# A minibinder for a Streptomyces anti-sigma factor antagonist

An asparagine stands out on this face of the target, an anti-sigma factor antagonist from Streptomyces. Its polar amide projects from a helix among leucines and valines. All structures and binding effects described here come from a model, and none has been tested at the bench.

Target sequence: MDVTAGRGRCGVGVEAGEVTWVRVRGEMDPVGARTLRRALLEALERPGTREVAVDLRELVFCDSAGLNALLVARLVAVAGGRVLRLVAPGRQVTRLLEITGADCVFTVGDR

Starting binder, 73 residues: QKKKLKKLKKELKEAIKEKDPDALEILFLKSLVILQPYLSPEAYIFFSEVLDEMGPEEQAKAILKVIEEIEKQ

In silico complex, binder last:
């Protein structure tokens, strides 16, 4: 228990471009979900970005707050005429998308 | 589309009655998906922020009220 600050937290990284990559890692918690939501909305607002790709490969657990951040981002993307794409969700995240029916509303791929 | 909404409403009422926390959690997540086409982005964002501050039973009751408002259209 000596080093818990780096454990259980969610990391969010952004690589801006014509395709802006938002990379999510670790285990989602309320702080991580707010960070993810802000990062997604800022990416979708960015003038040079036509697509936001959300790399979920290293996200091992997503909760309801994390799913909501993705759903909000999808609505904003559609309203702004931009593409939002989910990439490489792991086992738990894929199950969450399927159970909720969200797999039917997101574009999901391996790359 | 209205069929999914009526089914969701029925499931929410049952989960509230039985006080089933696992069912309430799954139904909350399903509601976030099913309700998207019925709400403007601004309304959806506001509603989701309000729900985040509620417990599971309160979330379910709030969602039921929104469904009932949608059905009045």
């Amino acid at each position: 228990m000596d080093v818990t600050a780096g454990r259980g937290r969610c990391g969010v990284g952004v690589e801006a471009g014509e395709v802006t990559w938002v990379r999510v890692r670790g285990e989602m918690d309320p702080v991580g979900a707010r960070t993810l939501r802000r990062a997604l909305l800022e990416a979708l607002e960015r003038p040079g970005t036509r697509e936001v790709a959300v790399d979920l490969r290293e996200l091992v657990f997503c909760d309801s707050a994390g799913l909501n951040a993705l759903l909000v981002a999808r609505l904003v993307a559609v309203a702004g005429g931009r593409v939002l794409r989910l990439v490489a969700p792991g086992r738990q995240v894929t199950r969450l998308l399927e159970i909720t029916g969200a797999d039917c509303v997101f574009t999901v791929g391996d790359r | 589309q209205k069929k999914k909404l009526k089914k969701l409403k029925k499931e929410l009422k049952e989960a509230i009655k039985e006080k089933d926390p696992d069912a309430l959690e799954i139904l909350f997540l399903k509601s976030l998906v099913i309700l998207q086409p019925y709400l403007s982005p601004e309304a959806y964002i506001f509603f989701s922020e309000v729900l985040d501050e509620m417990g599971p039973e309160e979330q379910a009751k709030a969602i039921l009220k929104v469904i009932e408002e949608i059905e009045k259209q």

The starting binder meets the target with its second and third helices. Its Tyr44 and Ser48 hydrogen-bond to that asparagine, Asn68, while its Leu29 and Val33 rest on a largely nonpolar patch that includes the target's Leu67, Leu71 and Thr100. Every replacement is made in the binder, and each variant is built on and compared with the best design so far.

## Glutamine 36 to methionine

For glutamine 36 to methionine, the predicted verdict is neutral. Gln36 hydrogen-bonds to the target's Arg74 and the backbone of Leu71, and lies against Leu71 and Leu75. Methionine gives up the hydrogen bonds but lies along the same residues, so nonpolar contact may be a fair substitute here. The starting design stays.

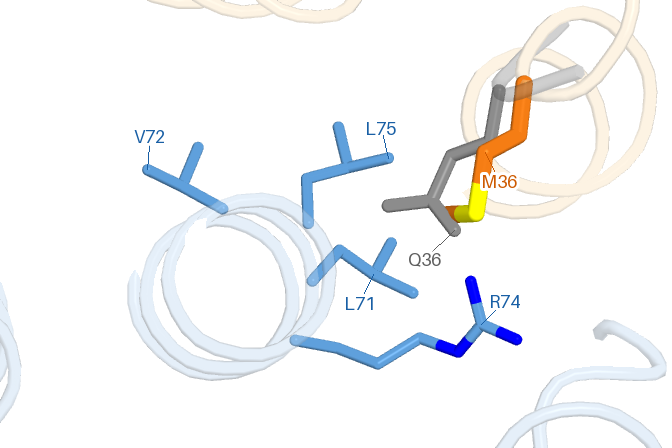
Glutamine 36 to methionine near the target's Leu71, Arg74 and Leu75, with the old side chain in gray, the new one in orange and target residues in blue. Throughout, dashed lines are the polar contacts of just the one model drawn; a bond that most other predictions lack is treated as absent in the text.

## Leucine 32 to asparagine, valine 33 to isoleucine

It seems that leucine 32 to asparagine with valine 33 to isoleucine is unfavorable to predicted binding. Leu32 ordinarily rests on the target's Asn68, and Val33 on Leu71, Thr100 and Ala102. The variant cannot be placed reliably, so whether the added polarity or the added bulk is responsible remains unknown. Both are dropped.

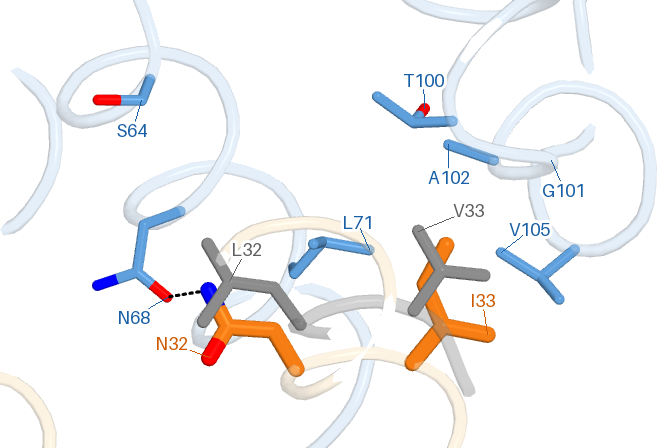
Leucine 32 to asparagine and valine 33 to isoleucine, with the target's Asn68, Leu71, Thr100 and Ala102.

## Isoleucine 26 to phenylalanine, phenylalanine 28 to isoleucine, lysine 30 to methionine

With isoleucine 26 to phenylalanine, phenylalanine 28 to isoleucine and lysine 30 to methionine, affinity is expected to decrease. The original residues touch the target's Ile99, Ser64 and Thr100, respectively. Reshaping this much of the second helix may spoil its fit, but the model finds no dependable arrangement to inspect. None is kept.

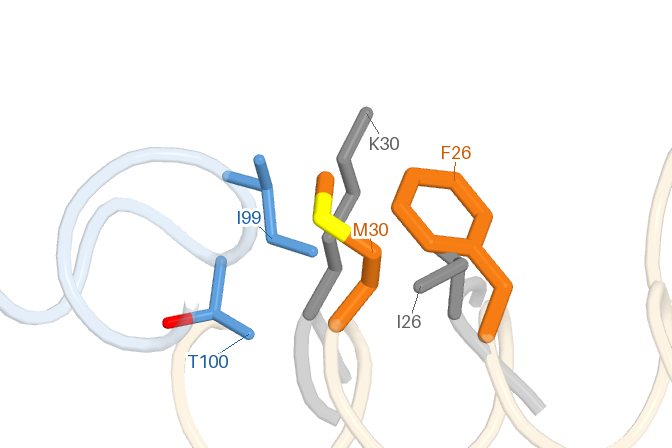
Isoleucine 26 to phenylalanine and lysine 30 to methionine beside the target's Ile99 and Thr100.

## Leucine 29 to arginine, leucine 32 to phenylalanine, aspartate 52 to asparagine

Consider leucine 29 to arginine, leucine 32 to phenylalanine and aspartate 52 to asparagine. Together they hurt modelled binding and are discarded. Leu29 sits against the target's Ser64, Leu67 and Thr100, where a charge could be costly to bury. Leu32 touches the target's Asn68, which Asp52 only grazes. The variant's position is uncertain, so blaming arginine would be a guess.

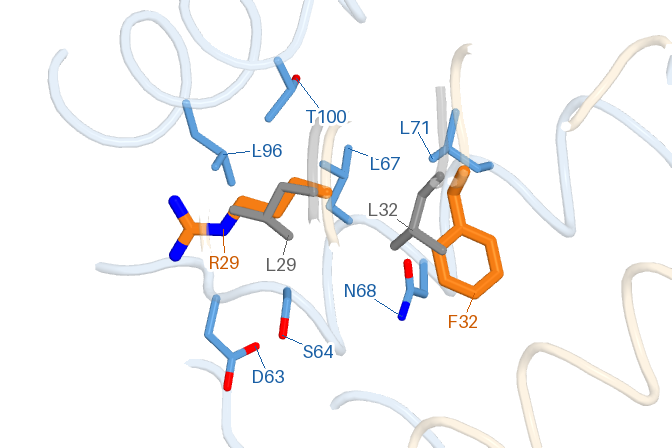
Leucine 29 to arginine and leucine 32 to phenylalanine near the target's Ser64, Leu67, Asn68 and Thr100.

## Leucine 29 to valine, lysine 30 to leucine, isoleucine 45 to arginine

Computed for leucine 29 to valine, lysine 30 to leucine and isoleucine 45 to arginine: weaker binding. Valine has less reach toward the target's Leu67, leucine removes a charge beside Thr100, and arginine brings one to the nonpolar Val72. Any of these could matter, and no trustworthy complex emerges to separate them. The starting design remains the best so far.

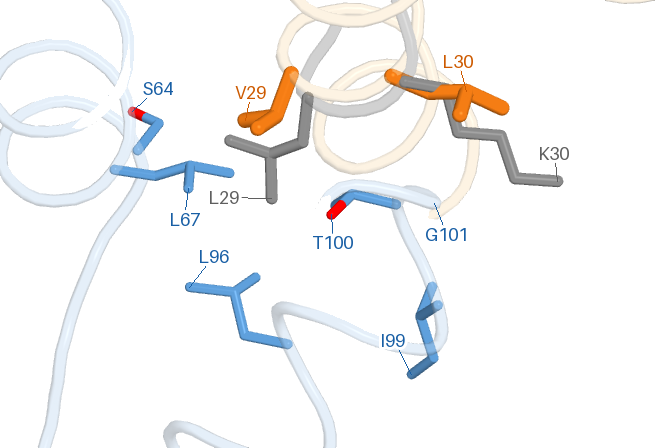
Leucine 29 to valine and lysine 30 to leucine, laid onto the earlier design's pose, near the target's Leu67, Ile99 and Thr100.

## Leucine 29 to methionine

For leucine 29 to methionine, the predicted verdict is a gain. Methionine keeps leucine's contacts with the target's Ser64, Leu67 and Thr100 and also reaches Leu96. Its longer, flexible chain probably fills the patch more completely without bringing in a charge. Met29 is carried forward.

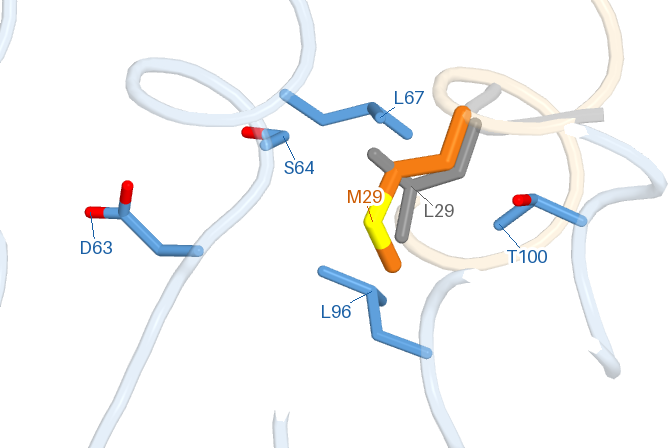
Leucine 29 to methionine among the target's Ser64, Leu67, Leu96 and Thr100.

## Proline 41 to lysine

It seems that proline 41 to lysine is favorable to predicted binding. Proline, near the start of the third helix, only brushes the target's Leu75, whereas lysine lies against both Leu75 and Ala79. The benefit probably comes from its hydrocarbon stem, which can cover nonpolar surface while the charged tip stays in water. Lys41 joins the best design so far.

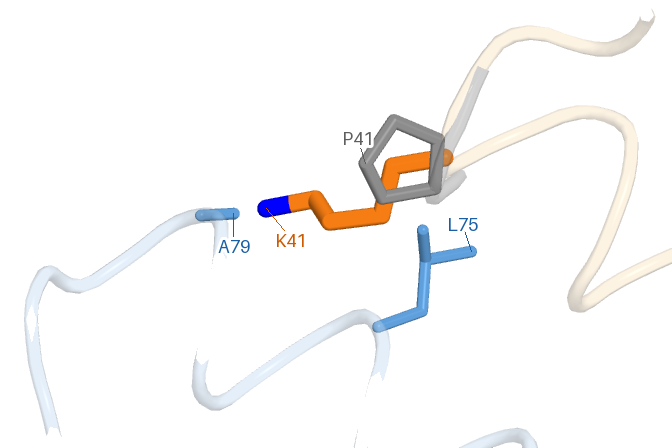
Proline 41 to lysine beside the target's Leu75 and Ala79.

## Phenylalanine 28 to tyrosine

With phenylalanine 28 to tyrosine, affinity is expected to stay put. Either ring rests on the target's Ser64, and the added hydroxyl finds no hydrogen-bonding partner on the target. The binder's Leu32 loses a contact with the target's Leu71, at no evident net cost. Phe28 is retained.

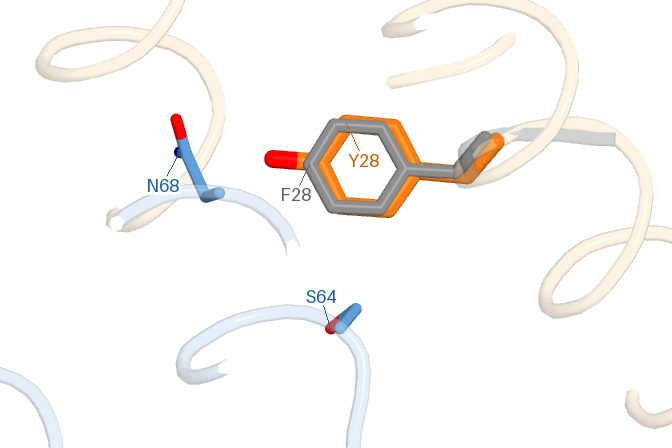
Phenylalanine 28 to tyrosine near the target's Ser64 and Asn68.

## Glutamate 25 to threonine, glutamine 36 to tyrosine

Consider glutamate 25 to threonine with glutamine 36 to tyrosine. The pair badly hurts modelled binding and is dropped. Threonine loses glutamate's faint touch on the target's Ser64. Tyrosine gives up glutamine's hydrogen bonds and lies against the target's Leu71, Leu75 and Val105. Meanwhile, the binder's Met29, Val33 and Ser48 lose contacts with the target's Thr100, Leu71 and Asn68, respectively.

Methionine at 36 was tolerated without those hydrogen bonds, so the ring may be pushing its neighbors out of place. An effect of Thr25 cannot be excluded.

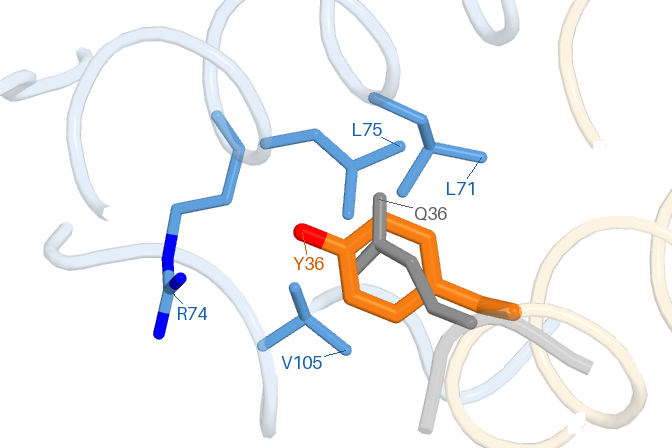
Glutamine 36 to tyrosine among the target's Leu71, Arg74, Leu75 and Val105.

## Lysine 41 to valine

Computed for lysine 41 to valine: weaker binding. Valine still touches the target's Leu75 but falls short of Ala79, and the binder's Ser48 loses a backbone hydrogen bond with the target's Asn68. Taken with proline, this suggests that reach matters more at position 41 than being nonpolar. Lys41 stays.

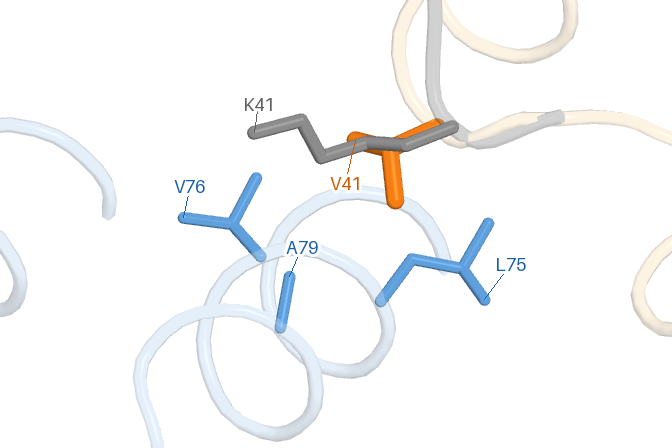
Lysine 41 to valine beside the target's Leu75, Val76 and Ala79.

## Glutamate 25 to alanine, methionine 29 to histidine, valine 33 to isoleucine

For glutamate 25 to alanine, methionine 29 to histidine and valine 33 to isoleucine, the predicted verdict is a large loss. Glu25 only skims the target's Ser64, but Met29 and Val33 cover the patch around its Leu67, Leu96 and Thr100. A rigid, polar ring and an extra carbon could each fit poorly there. With no credible placement, the cause is unresolved, and the set is discarded.

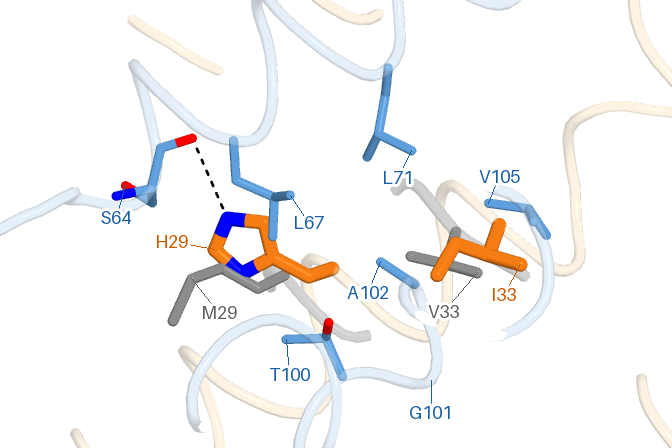
Methionine 29 to histidine and valine 33 to isoleucine near the target's Leu67, Leu71, Thr100 and Ala102.

## Glutamate 25 to lysine, glutamine 36 to alanine, lysine 41 to arginine

It seems that combining glutamate 25 to lysine, glutamine 36 to alanine and lysine 41 to arginine is strongly unfavorable to predicted binding. The set reverses a charge near the target's Ser64, removes the amide that bonds to Leu71 and Arg74, and puts a broader charged group by Leu75 and Ala79. The model settles on no clear complex, so contacts cannot explain the loss. None is carried forward.

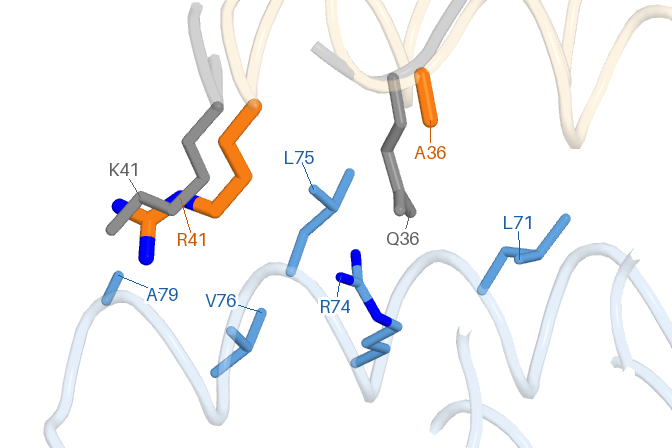
Glutamine 36 to alanine and lysine 41 to arginine near the target's Leu71, Arg74, Leu75 and Ala79.

## Glutamate 49 to aspartate

With glutamate 49 to aspartate, affinity is expected to increase. Both acids form a salt bridge with the target's Arg37. With the shorter one, the binder's Tyr44 and Ser48 make side-chain hydrogen bonds to the target's Asn68, although Ser48's backbone bond and some packing by Leu32 and Val33 are lost. The shorter link may seat the third helix better. Asp49 is kept.

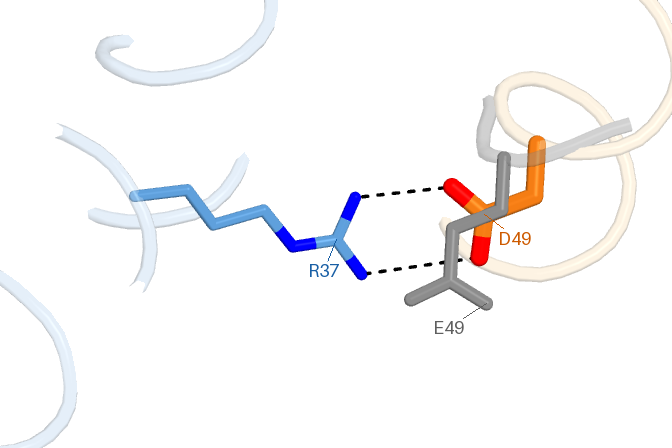
Glutamate 49 to aspartate opposite the target's Arg37.

## Proline 37 to glutamine, serine 48 to threonine, lysine 65 to glutamate

Consider proline 37 to glutamine, serine 48 to threonine and lysine 65 to glutamate. Together they help modelled binding, and all are carried forward. Threonine preserves the hydrogen bond to the target's Asn68 and also presses against it, while the binder's Val33 now reaches the target's Val105. Binder positions 37 and 65 make no lasting target contact before or after, but could affect the fold or overall charge, so the credit cannot be assigned.

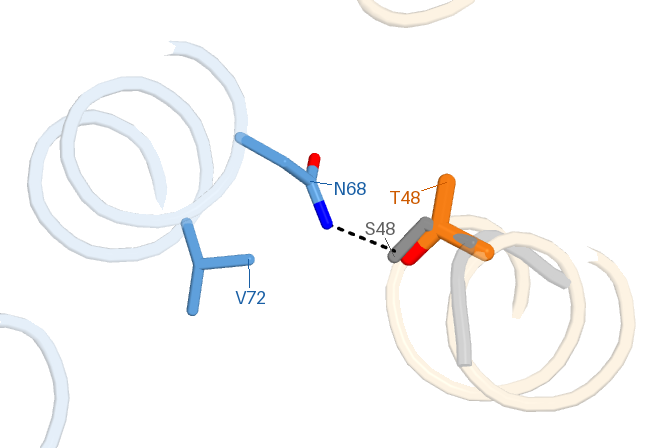
Serine 48 to threonine beside the target's Asn68 and Val72.

## Leucine 32 to methionine, lysine 41 to isoleucine, tyrosine 44 to phenylalanine

Computed for leucine 32 to methionine, lysine 41 to isoleucine and tyrosine 44 to phenylalanine: weaker binding. Met32 only grazes the target's Asn68, and Ile41 touches Leu75 and Val76 but misses Ala79. Phe44 keeps the ring against the target's Val72 and Leu75 but has no hydroxyl for Asn68, and Thr48 loses its hydrogen bond there too. Leaving that amide without these partners is a plausible cost, though not an isolated one. The set is dropped.

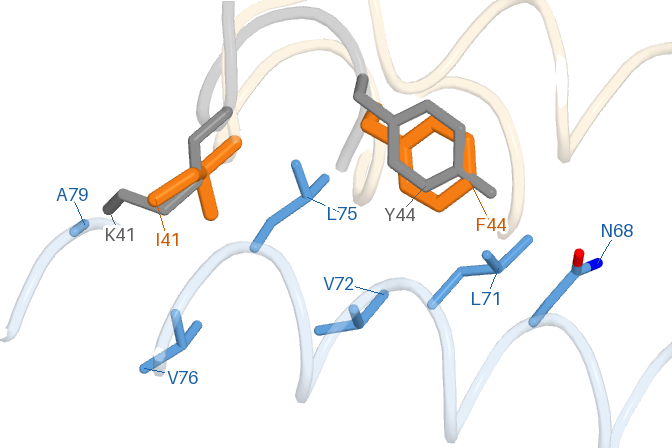
Lysine 41 to isoleucine and tyrosine 44 to phenylalanine along the target's Asn68, Val72, Leu75 and Ala79.

## Aspartate 49 to proline

For aspartate 49 to proline, the predicted verdict is a large loss. The salt bridge with the target's Arg37 gives way to a glancing touch, and the binder's Val33 and Lys41 lose the target's Val105 and Val76. Proline also lacks the backbone hydrogen a helix needs, so distortion probably adds to the cost of the missing charge. Asp49 stays.

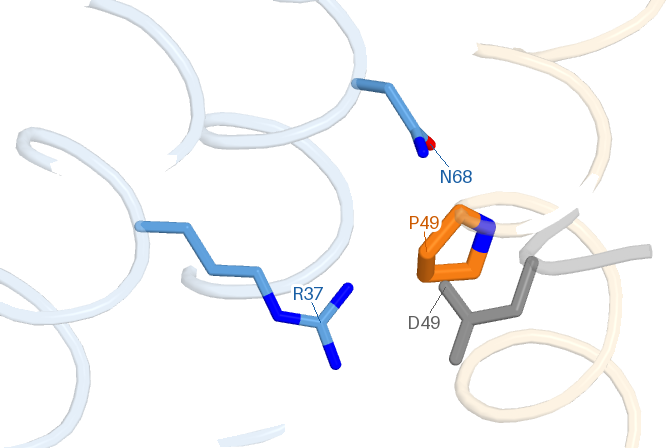
Aspartate 49 to proline near the target's Arg37 and Asn68.

## Glutamine 36 to serine, leucine 64 to isoleucine

It seems that glutamine 36 to serine with leucine 64 to isoleucine is favorable to predicted binding, and both are kept. Serine gives up the hydrogen bond to the target's Arg74 and only brushes Leu71 and Leu75, while the binder's Gln37 now meets the target's Val105. Binder position 64, in the fourth helix, stays clear of the target. A smaller residue at 36 may let its neighbor settle, but the contacts do not fully explain the gain, and neither replacement is tested alone.

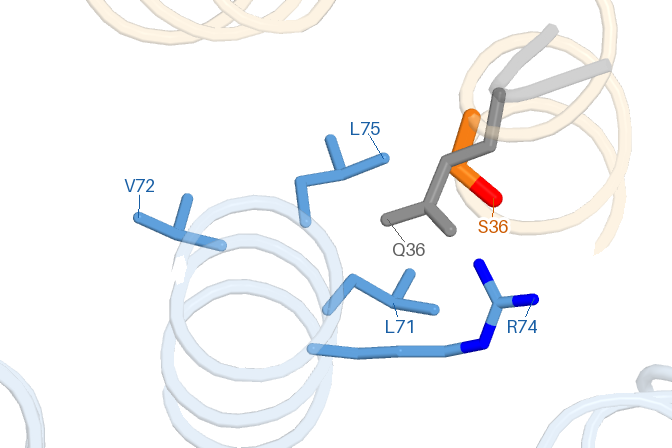
Glutamine 36 to serine near the target's Leu71, Arg74 and Leu75.

## The final design

This last variant is the best overall. It is predicted to bind far better than the start, with a confidently modelled interface. It carries Met29, Ser36, Gln37, Lys41, Thr48, Asp49, Ile64 and Glu65.

Final sequence: QKKKLKKLKKELKEAIKEKDPDALEILFMKSLVILSQYLSKEAYIFFTDVLDEMGPEEQAKAIIEVIEEIEKQ

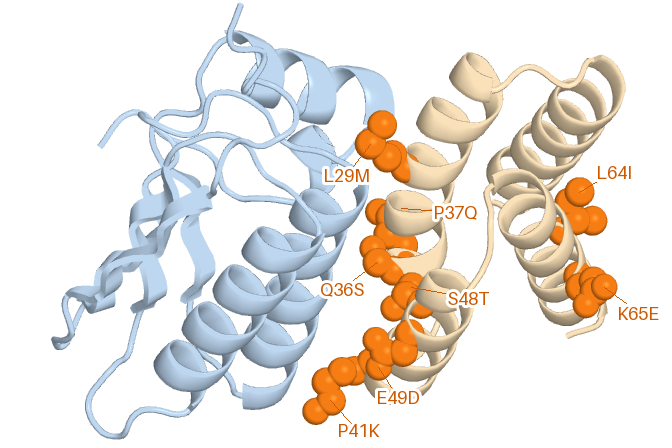
The whole final complex, with the target in pale blue, the binder in pale orange and side chains that differ from the start as orange spheres.

## What this target wants from a binder

On the second helix, the predictions favor a long, flexible, nonpolar side chain at 29, where methionine reaches the target's Leu67 and Leu96. Val33 covers the target's Thr100, Ala102 and Val105, with support from an aromatic ring at 28, Lys30, Leu32 and Gln37. Position 36 does not appear to need its hydrogen bonds.

On the third helix, they favor the reach of lysine at 41, across the target's Leu75, Val76 and Ala79. Tyr44 suits the mixed surface, offering a hydroxyl to the target's Asn68 and a ring to Leu71, Val72 and Leu75, with Ile45 alongside. Position 48 accommodates a small hydroxyl-bearing residue, and 49 does best with aspartate facing the target's Arg37.

The predictions argue most directly against proline at 49 and short side chains at 41. Arginine, histidine or valine at 29, isoleucine at 33, tyrosine at 36 and phenylalanine at 44 also warrant caution, though each fares poorly only in combination with other replacements.